# A nanobody against a DUF7793 protein, edit by edit

The surface that this nanobody covered was a strand and the helices beside it, on a DUF7793 domain-containing protein from Thalassotalea. As we go, keep in mind that a strand can offer backbone hydrogen bonds, while a helix mostly presents side chains.

Here is the target: MIQNQHGCVHIECQGNIIIATLTGAFNDLGANTYAQGVEKVVESFHENKYAILVDNTKLEGGTPEAYQIVEQHNQWLNSTSLVAKAFVVRSEVTTNLIKSLSPSVNQQTTKSFNEKSEAMKWLQTLLK

And here is the starting nanobody: QVQLQESGGGLVQAGGSLRLSCAASGSSFIFNEMGWYRQAPGKLRELVAAIKSGGSTKYADSVKGRFTISRDNAKNTVYLQMNSLKAEDTAVYYCNAWRFARGVLDIYWGQGTQVTVSS

Folding the sequences together gives this model.
Amino acid sequence: MIQNQHGCVHIECQGNIIIATLTGAFNDLGANTYAQGVEKVVESFHENKYAILVDNTKLEGGTPEAYQIVEQHNQWLNSTSLVAKAFVVRSEVTTNLIKSLSPSVNQQTTKSFNEKSEAMKWLQTLLK
Amino acid sequence: QVQLQESGGGLVQAGGSLRLSCAASGSSFIFNEMGWYRQAPGKLRELVAAIKSGGSTKYADSVKGRFTISRDNAKNTVYLQMNSLKAEDTAVYYCNAWRFARGVLDIYWGQGTQVTVSS
């Protein structure tokens, strides 16, 4: 049986801010799509400073394998010119869970927001 | 809409060869990169090989010298020639393609094709 992707990923950027929107519950394929997608955009910035906004307002969780991929991804990000990561969430519980399941996030400059527009303003200030 | 269709998987004896193909339909553009990932039971999906539209390639260390990736931009098709196959190459192989345009990243996956290498 061929495994299907669980979880929907949308990735775009505005200047040097990567905006990733995660919807649903993620398996390893969905997490790899997210991680690979972000990493490809980071490579296109070369060594220039950049920031990430992750919209988790519709995130429903993930499998243990999905979180292993996210942790490997965050280890990789910590070797790049990432300035900051904003989490857009309905609850701080989501952010706290992500940090517990991906400890490498704790090496990043992060902040949680209820509104995407406020997260974007914060990141834009930091990239100046 | 864009669809990726893999072909060429199957059962092969160790030391043998297979050629995988992946054709993209539903697009009028050339992808920035196409490639192959694989997933063995109980393991995470791993990159096997990738090729950019300009022809540059990369390979997992475990397949260097044995596998060759190529693409035909006119047909929107990527190929993986797999030689000197080993039991550890047994996996589902997934075609992948992506395009970055107008500030948006689009990522596509095929449904996968089984490769089984018997002793």

All structures and outcomes here were inferred from computed predictions of the interface, and none was measured. Numbering runs sequentially along each chain, with no antibody scheme.

At the start, the binder's CDR3 loop lay along the strand, with G103 and L105 making backbone hydrogen bonds to target C13 and I11. Binder E33 and W98 met the helix at target K40, and framework residues added contacts nearby. A script chose the edits, building each mutant on the best design so far, which I'll call the current lead.

## CDR3 and the helix beside it

Our first mutant combined N96S and G103L, both in CDR3. With these edits in place, predicted binding fell sharply. Binder N96 had lacked a steady partner, while G103 had bonded to the backbone of target C13. The mutant could not be placed reliably on the target. Leucine may have crowded the strand, but I can't separate that from the serine's effect. We kept the starting design.

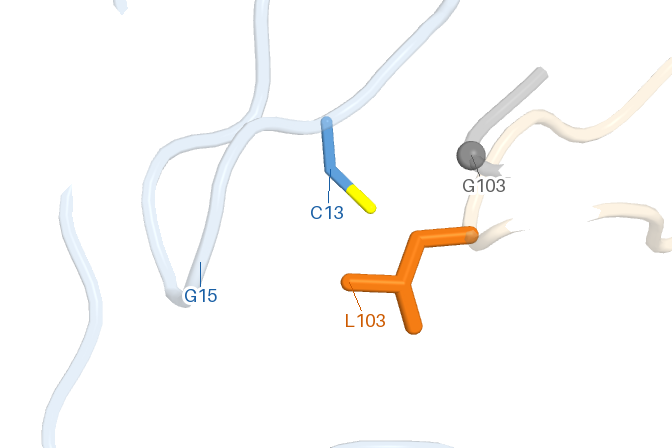
G103L is laid onto the earlier pose near target C13 and G15, with the old side chain gray, the new one orange and target residues blue. The close-ups each come from a single predicted structure, whose polar contacts are dashed; the text follows the consensus of the predictions, so the two can differ.

Next came E33W, in CDR1. Under this variant, interaction with the target was predicted to be favoured, and it became the current lead. The glutamate had formed a salt bridge with target K40, and tryptophan rested against that lysine instead. Remember that lysine has a long hydrocarbon stem, which can suit an aromatic ring. Binder W98 also gained contact with target Q36 and G37, although binder Q39 lost its hydrogen bond to target D28.

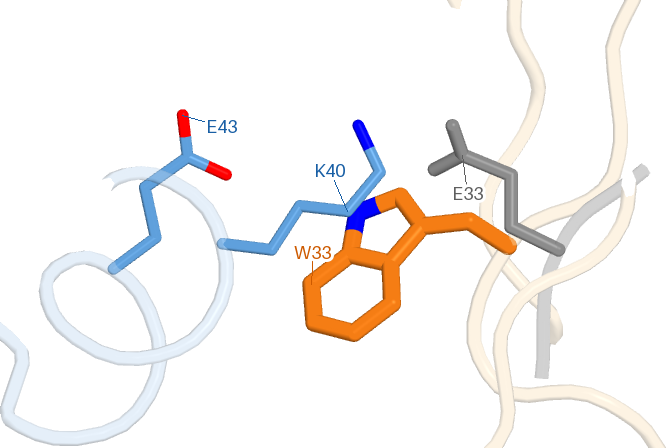
E33W is shown with target K40 and E43.

Then two CDR3 aromatics changed together, W98H and F100Y. From what the model said, the pair likely diminished binding a great deal, and it was dropped. Binder W98 had covered target Q36, G37 and K40, and F100 had leaned on target C13 and V41. No trustworthy arrangement emerged afterwards. Histidine offers a smaller, more polar ring, and tyrosine adds a hydroxyl beside nonpolar partners, so either could have been responsible.

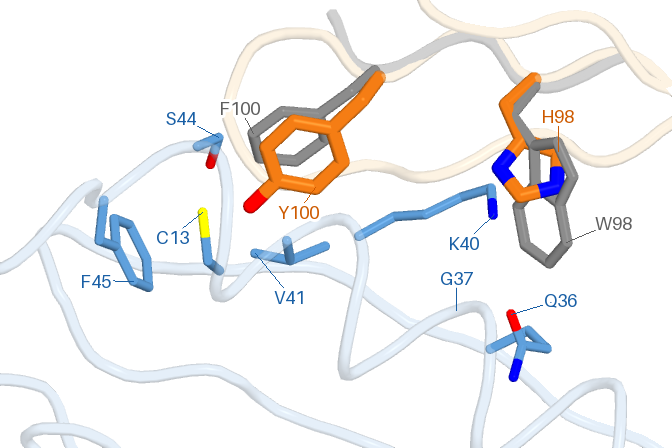
W98H and F100Y are overlaid on the earlier pose, with target C13, Q36, G37, K40, V41, S44 and F45.

L105I, in CDR3, swapped one isomer for another. When it was introduced, the modelled complex was far weaker, so leucine stayed. Besides its backbone bond, L105 had nestled among target I11, G37 and V41, between strand and helix. With isoleucine, the binder's position became uncertain. Isoleucine branches right beside the backbone, and I would infer that this shape fitted less well.

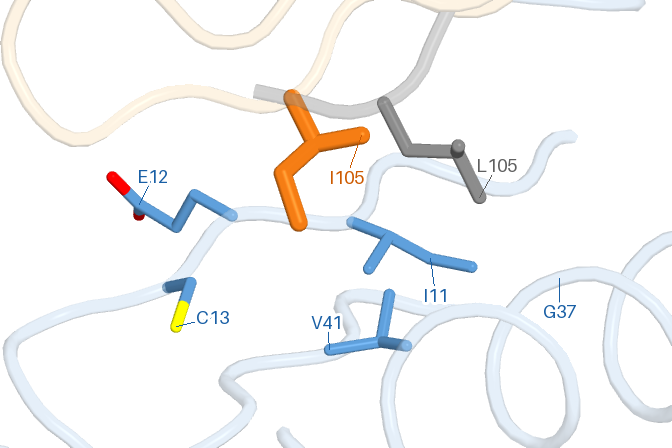
L105I appears with target I11, E12, C13, G37 and V41.

## Along the target's strand

The next mutant paired W33N in CDR1 with V104Q in CDR3. In this variant, predicted recognition of the target was better, and both edits entered the current lead. Binder N33 gave up the tryptophan's contact with target K40, while Q104, like valine before it, only grazed target H10, I11 and E12. Those local contacts don't explain the gain. The whole binder shifted, however: its Y37 now hydrogen-bonded to target K40 and lay against Q36, and its L44 reached target Q72. That reseating may have been the benefit.

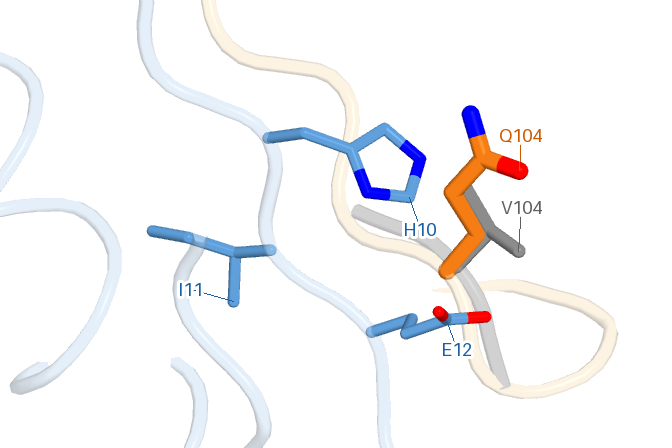
V104Q is shown beside target H10, I11 and E12.

G103N then came with Q104V, which restored the valine. With these in place, computed binding rose, and this mutant became the current lead. Binder N103 kept the backbone bond to target C13 and also nestled against that residue, while V104 now rested on target H10, which glutamine had only brushed. Binder F100 lost touch with target S44. Closer packing along the strand plausibly helped, though neither edit can claim the credit alone.

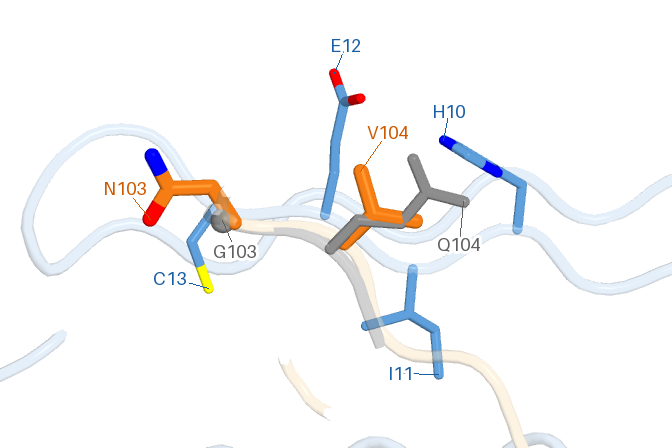
G103N and Q104V are shown with target H10, I11, E12 and C13.

Now consider N96G with V104Y. Under this variant, interaction was predicted to be strongly disfavoured, and the current lead stood. By now binder N96 had a hydrogen bond to target K40, and V104 lay on target H10. Glycine cannot supply that side-chain bond, and tyrosine might have been too bulky beside the strand. Without a dependable structure for the mutant, both remain guesses.

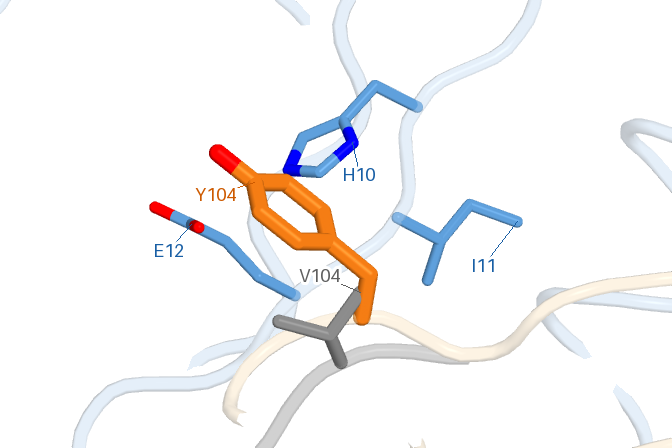
V104Y is superimposed on the earlier pose beside target H10, I11 and E12.

N103F and L105M changed both binder residues bonded to the strand. According to the model, they likely diminished binding severely, and neither was kept. Binder N103 had held target C13, and L105 had sat among target I11, G37 and V41. The mutant found no convincing placement. Perhaps the large ring needed too much room, or the longer, flexible methionine filled leucine's space poorly.

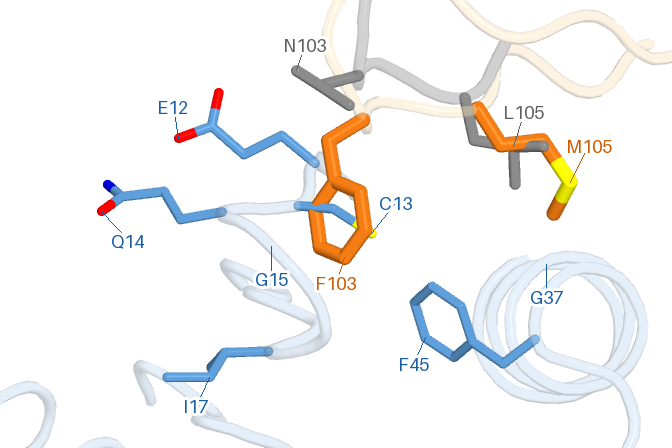
N103F and L105M are laid onto the earlier pose, with target E12, C13, Q14, G15, I17, G37 and F45.

Staying in CDR3, we come to L105V with I107N. When these were introduced, the predicted complex was much weaker, and they were discarded. Valine shortened the side chain reaching toward target G37 and V41, and asparagine put an amide where isoleucine had lain against target Q36 and K40. Lost hydrophobic packing is a reasonable reading, but the new contacts were too uncertain to check.

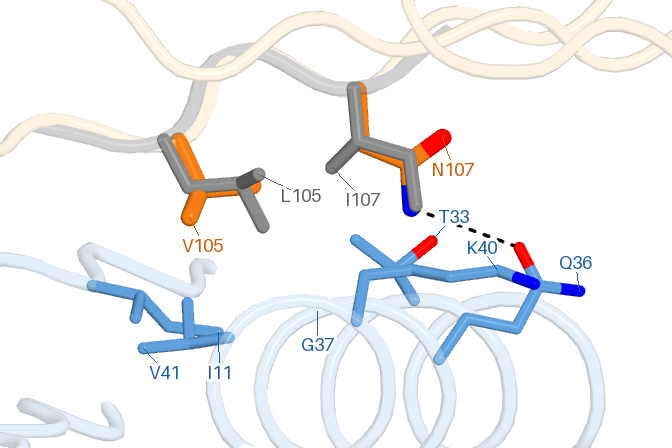
L105V and I107N appear with target I11, T33, Q36, G37, K40 and V41.

L105I then returned alone, on a binder now carrying N33 and N103. In this variant, modelled recognition was poorer, so leucine stayed again. This time we could inspect the contacts. Isoleucine kept the backbone bond and leucine's partners, and even reached target K40. Elsewhere, though, binder K58 lost its salt bridge to target E43, binder N96 its hydrogen bond to target K40, and binder F100 its contact with target V41. Accommodating isoleucine seemed to come at the expense of other residues.

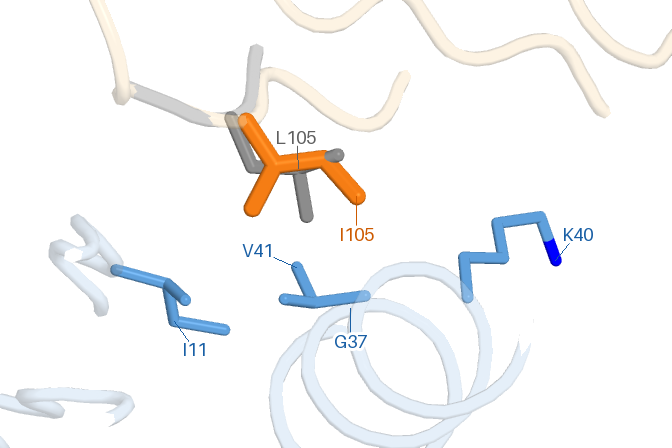
L105I is shown among target I11, G37, K40 and V41.

The following mutant carried R102N and V104T in CDR3. With both in place, predicted binding fell, and the current lead was unchanged. Neither residue at binder position 102 had a steady partner. Threonine merely skimmed target H10, I11 and E12, where valine had rested on H10, and binder N103 lost its packing against target C13. Trading a methyl for a hydroxyl may have loosened this stretch, although removing the arginine's charge could also have mattered.

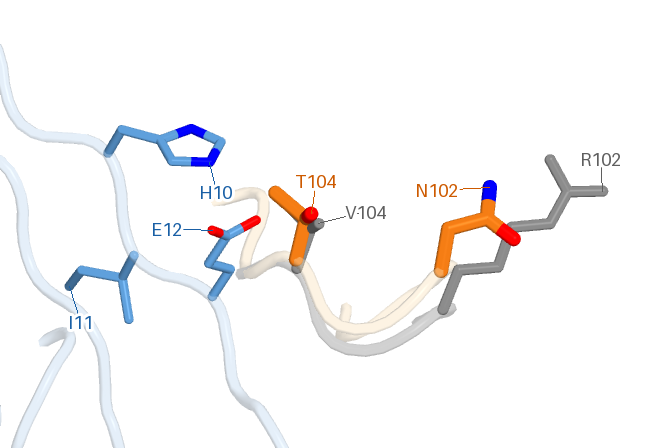
V104T and R102N are shown with target H10, I11 and E12.

## The helix face and its surroundings

N96E put a negative charge at the base of CDR3, opposite target K40. Under this variant, interaction was computed to be disfavoured, and asparagine stayed. The hydrogen bond did become a salt bridge. But binder I107 lost target K40 while gaining T33, and binder W109 lost target Q36. A charged group is costly to strip of water, and the new pairing apparently did not repay that cost and the rearranged packing.

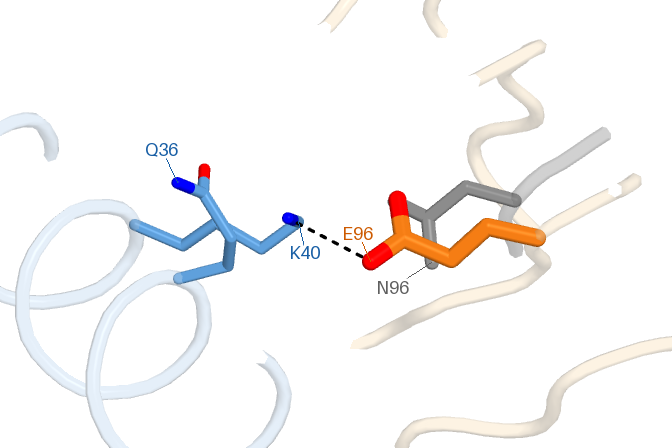
N96E appears beside target Q36 and K40.

Over in CDR2, the next edit was K52R. From what the model said, it likely had no real effect on binding, and it was not adopted. Neither lysine nor arginine made lasting contact with the target, and the charge was conserved, so there was presumably little for the interface to respond to.

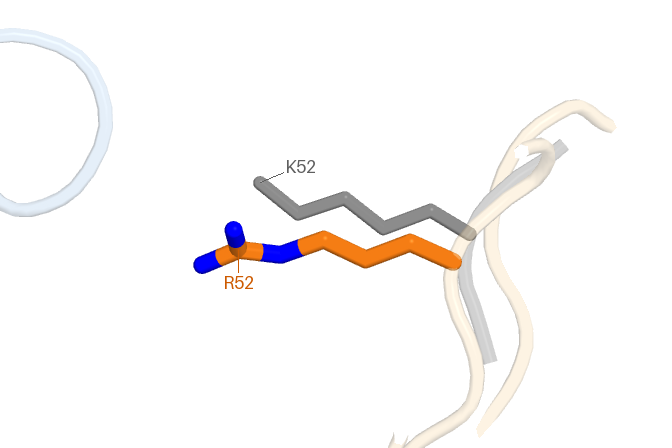
K52R is shown with no target residue close enough to draw.

Back in CDR3, W98R came with V104L. When they were introduced, the complex was expected to be far weaker, and the current lead stood. Binder W98 had lain against target K40, and V104 against target H10. The mutant had no well-defined way of docking. Arginine would bring a positive charge toward the lysine, so repulsion is a candidate, but the leucine was never tested alone.

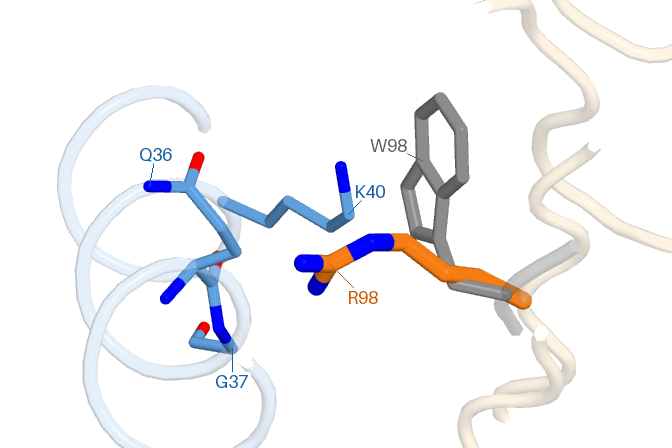
W98R is overlaid on the earlier pose near target Q36, G37 and K40.

I107L was another isomer swap in CDR3. In this variant, predicted recognition was better, and it became the current lead. Leucine kept isoleucine's contacts with target Q36 and K40 and added T33, spanning successive turns of the helix. Binder N96 lost its hydrogen bond to target K40, which suggests that broader packing was worth more here than that bond.

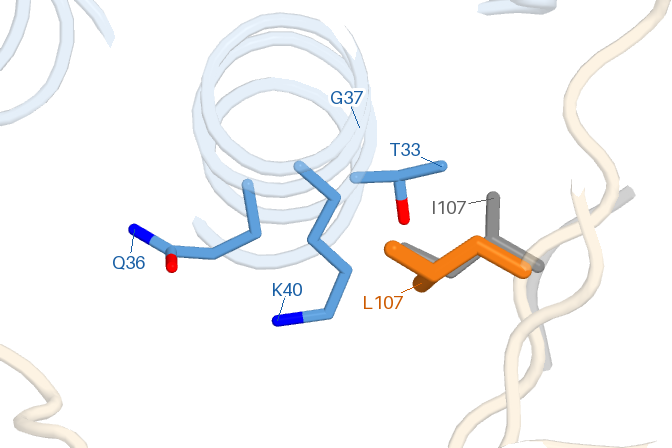
I107L is shown against target T33, Q36, G37 and K40.

F100Y was then paired with L107A. With these in place, modelled binding fell steeply, and neither was carried forward. Binder F100 had touched target C13 and V41, and L107 had stretched across target T33, Q36 and K40, a span alanine could hardly cover. No reliable complex was predicted. Both mutants containing F100Y fared badly, but each had another edit, so the hydroxyl's own cost stayed unknown.

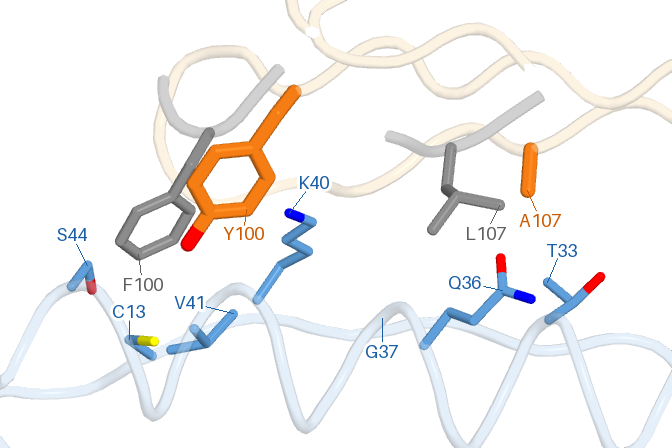
F100Y and L107A appear with target C13, T33, Q36, G37, K40, V41 and S44.

N33E, restoring the original CDR1 glutamate, came with L105I. Under this variant, interaction was predicted to be heavily disfavoured, and we kept the current lead. Where asparagine had no steady partner, binder E33 remade the salt bridge to target K40. Isoleucine again kept leucine's contacts and added that lysine. Meanwhile, binder F100, N103 and L107 lost their packing against target V41, C13 and K40, respectively. This resembled the earlier disturbance from L105I, though the glutamate may have contributed.

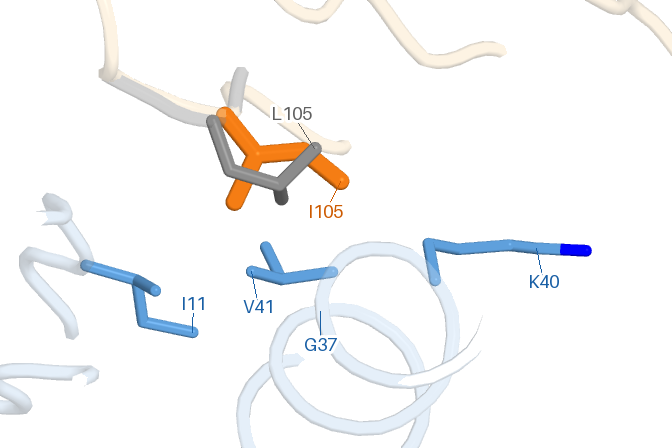
L105I is drawn with target I11, G37, K40 and V41.

## The whole interface

The best design overall was the one produced by I107L, with predicted binding far better than at the start. It differed from the starting nanobody by E33N, G103N and I107L.

Here is its sequence: QVQLQESGGGLVQAGGSLRLSCAASGSSFIFNNMGWYRQAPGKLRELVAAIKSGGSTKYADSVKGRFTISRDNAKNTVYLQMNSLKAEDTAVYYCNAWRFARNVLDLYWGQGTQVTVSS

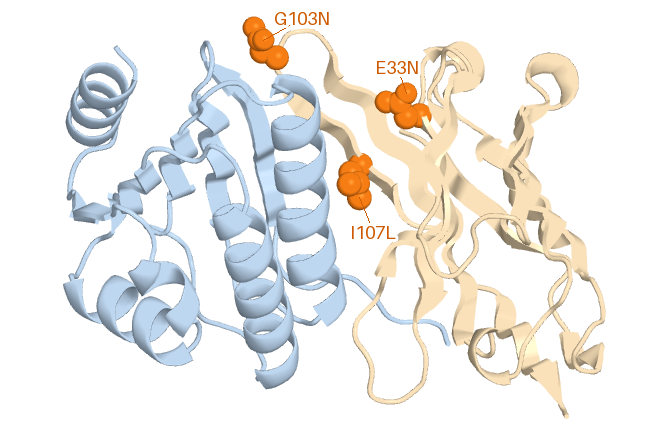
The final complex has the target in pale blue and the binder in pale orange, with side chains that differ from the start as orange spheres.

So what did this target want? Along the strand, the predictions favoured backbone bonds from binder positions 103 and 105 to target C13 and I11, with asparagine at 103 and a compact valine at 104. The clearest preference was for leucine at 105, between strand and helix, where even isoleucine lost ground each time.

On the helix side, they favoured hydrophobic cover: binder W98 on target K40, F100 on target V41 and neighbouring C13, and leucine at 107 across target T33, Q36 and K40. Unedited binder residues completed the modelled interface. Y37 hydrogen-bonded to target Q36 and K40, W109 to target T33, and K58 paired with target E43, while the binder's L44 and R45 lay against the helices.

The predictions argued against branching near the backbone at binder position 105 and, less certainly because the edits came in pairs, against smaller or more polar residues at 98 and 107, tyrosine at 100, and bulky ones at 103 and 104. Nor did they reward a salt bridge to target K40 from binder position 33 or 96. Around that lysine, they favoured an aromatic ring, a well-fitted leucine and a neutral hydrogen bond.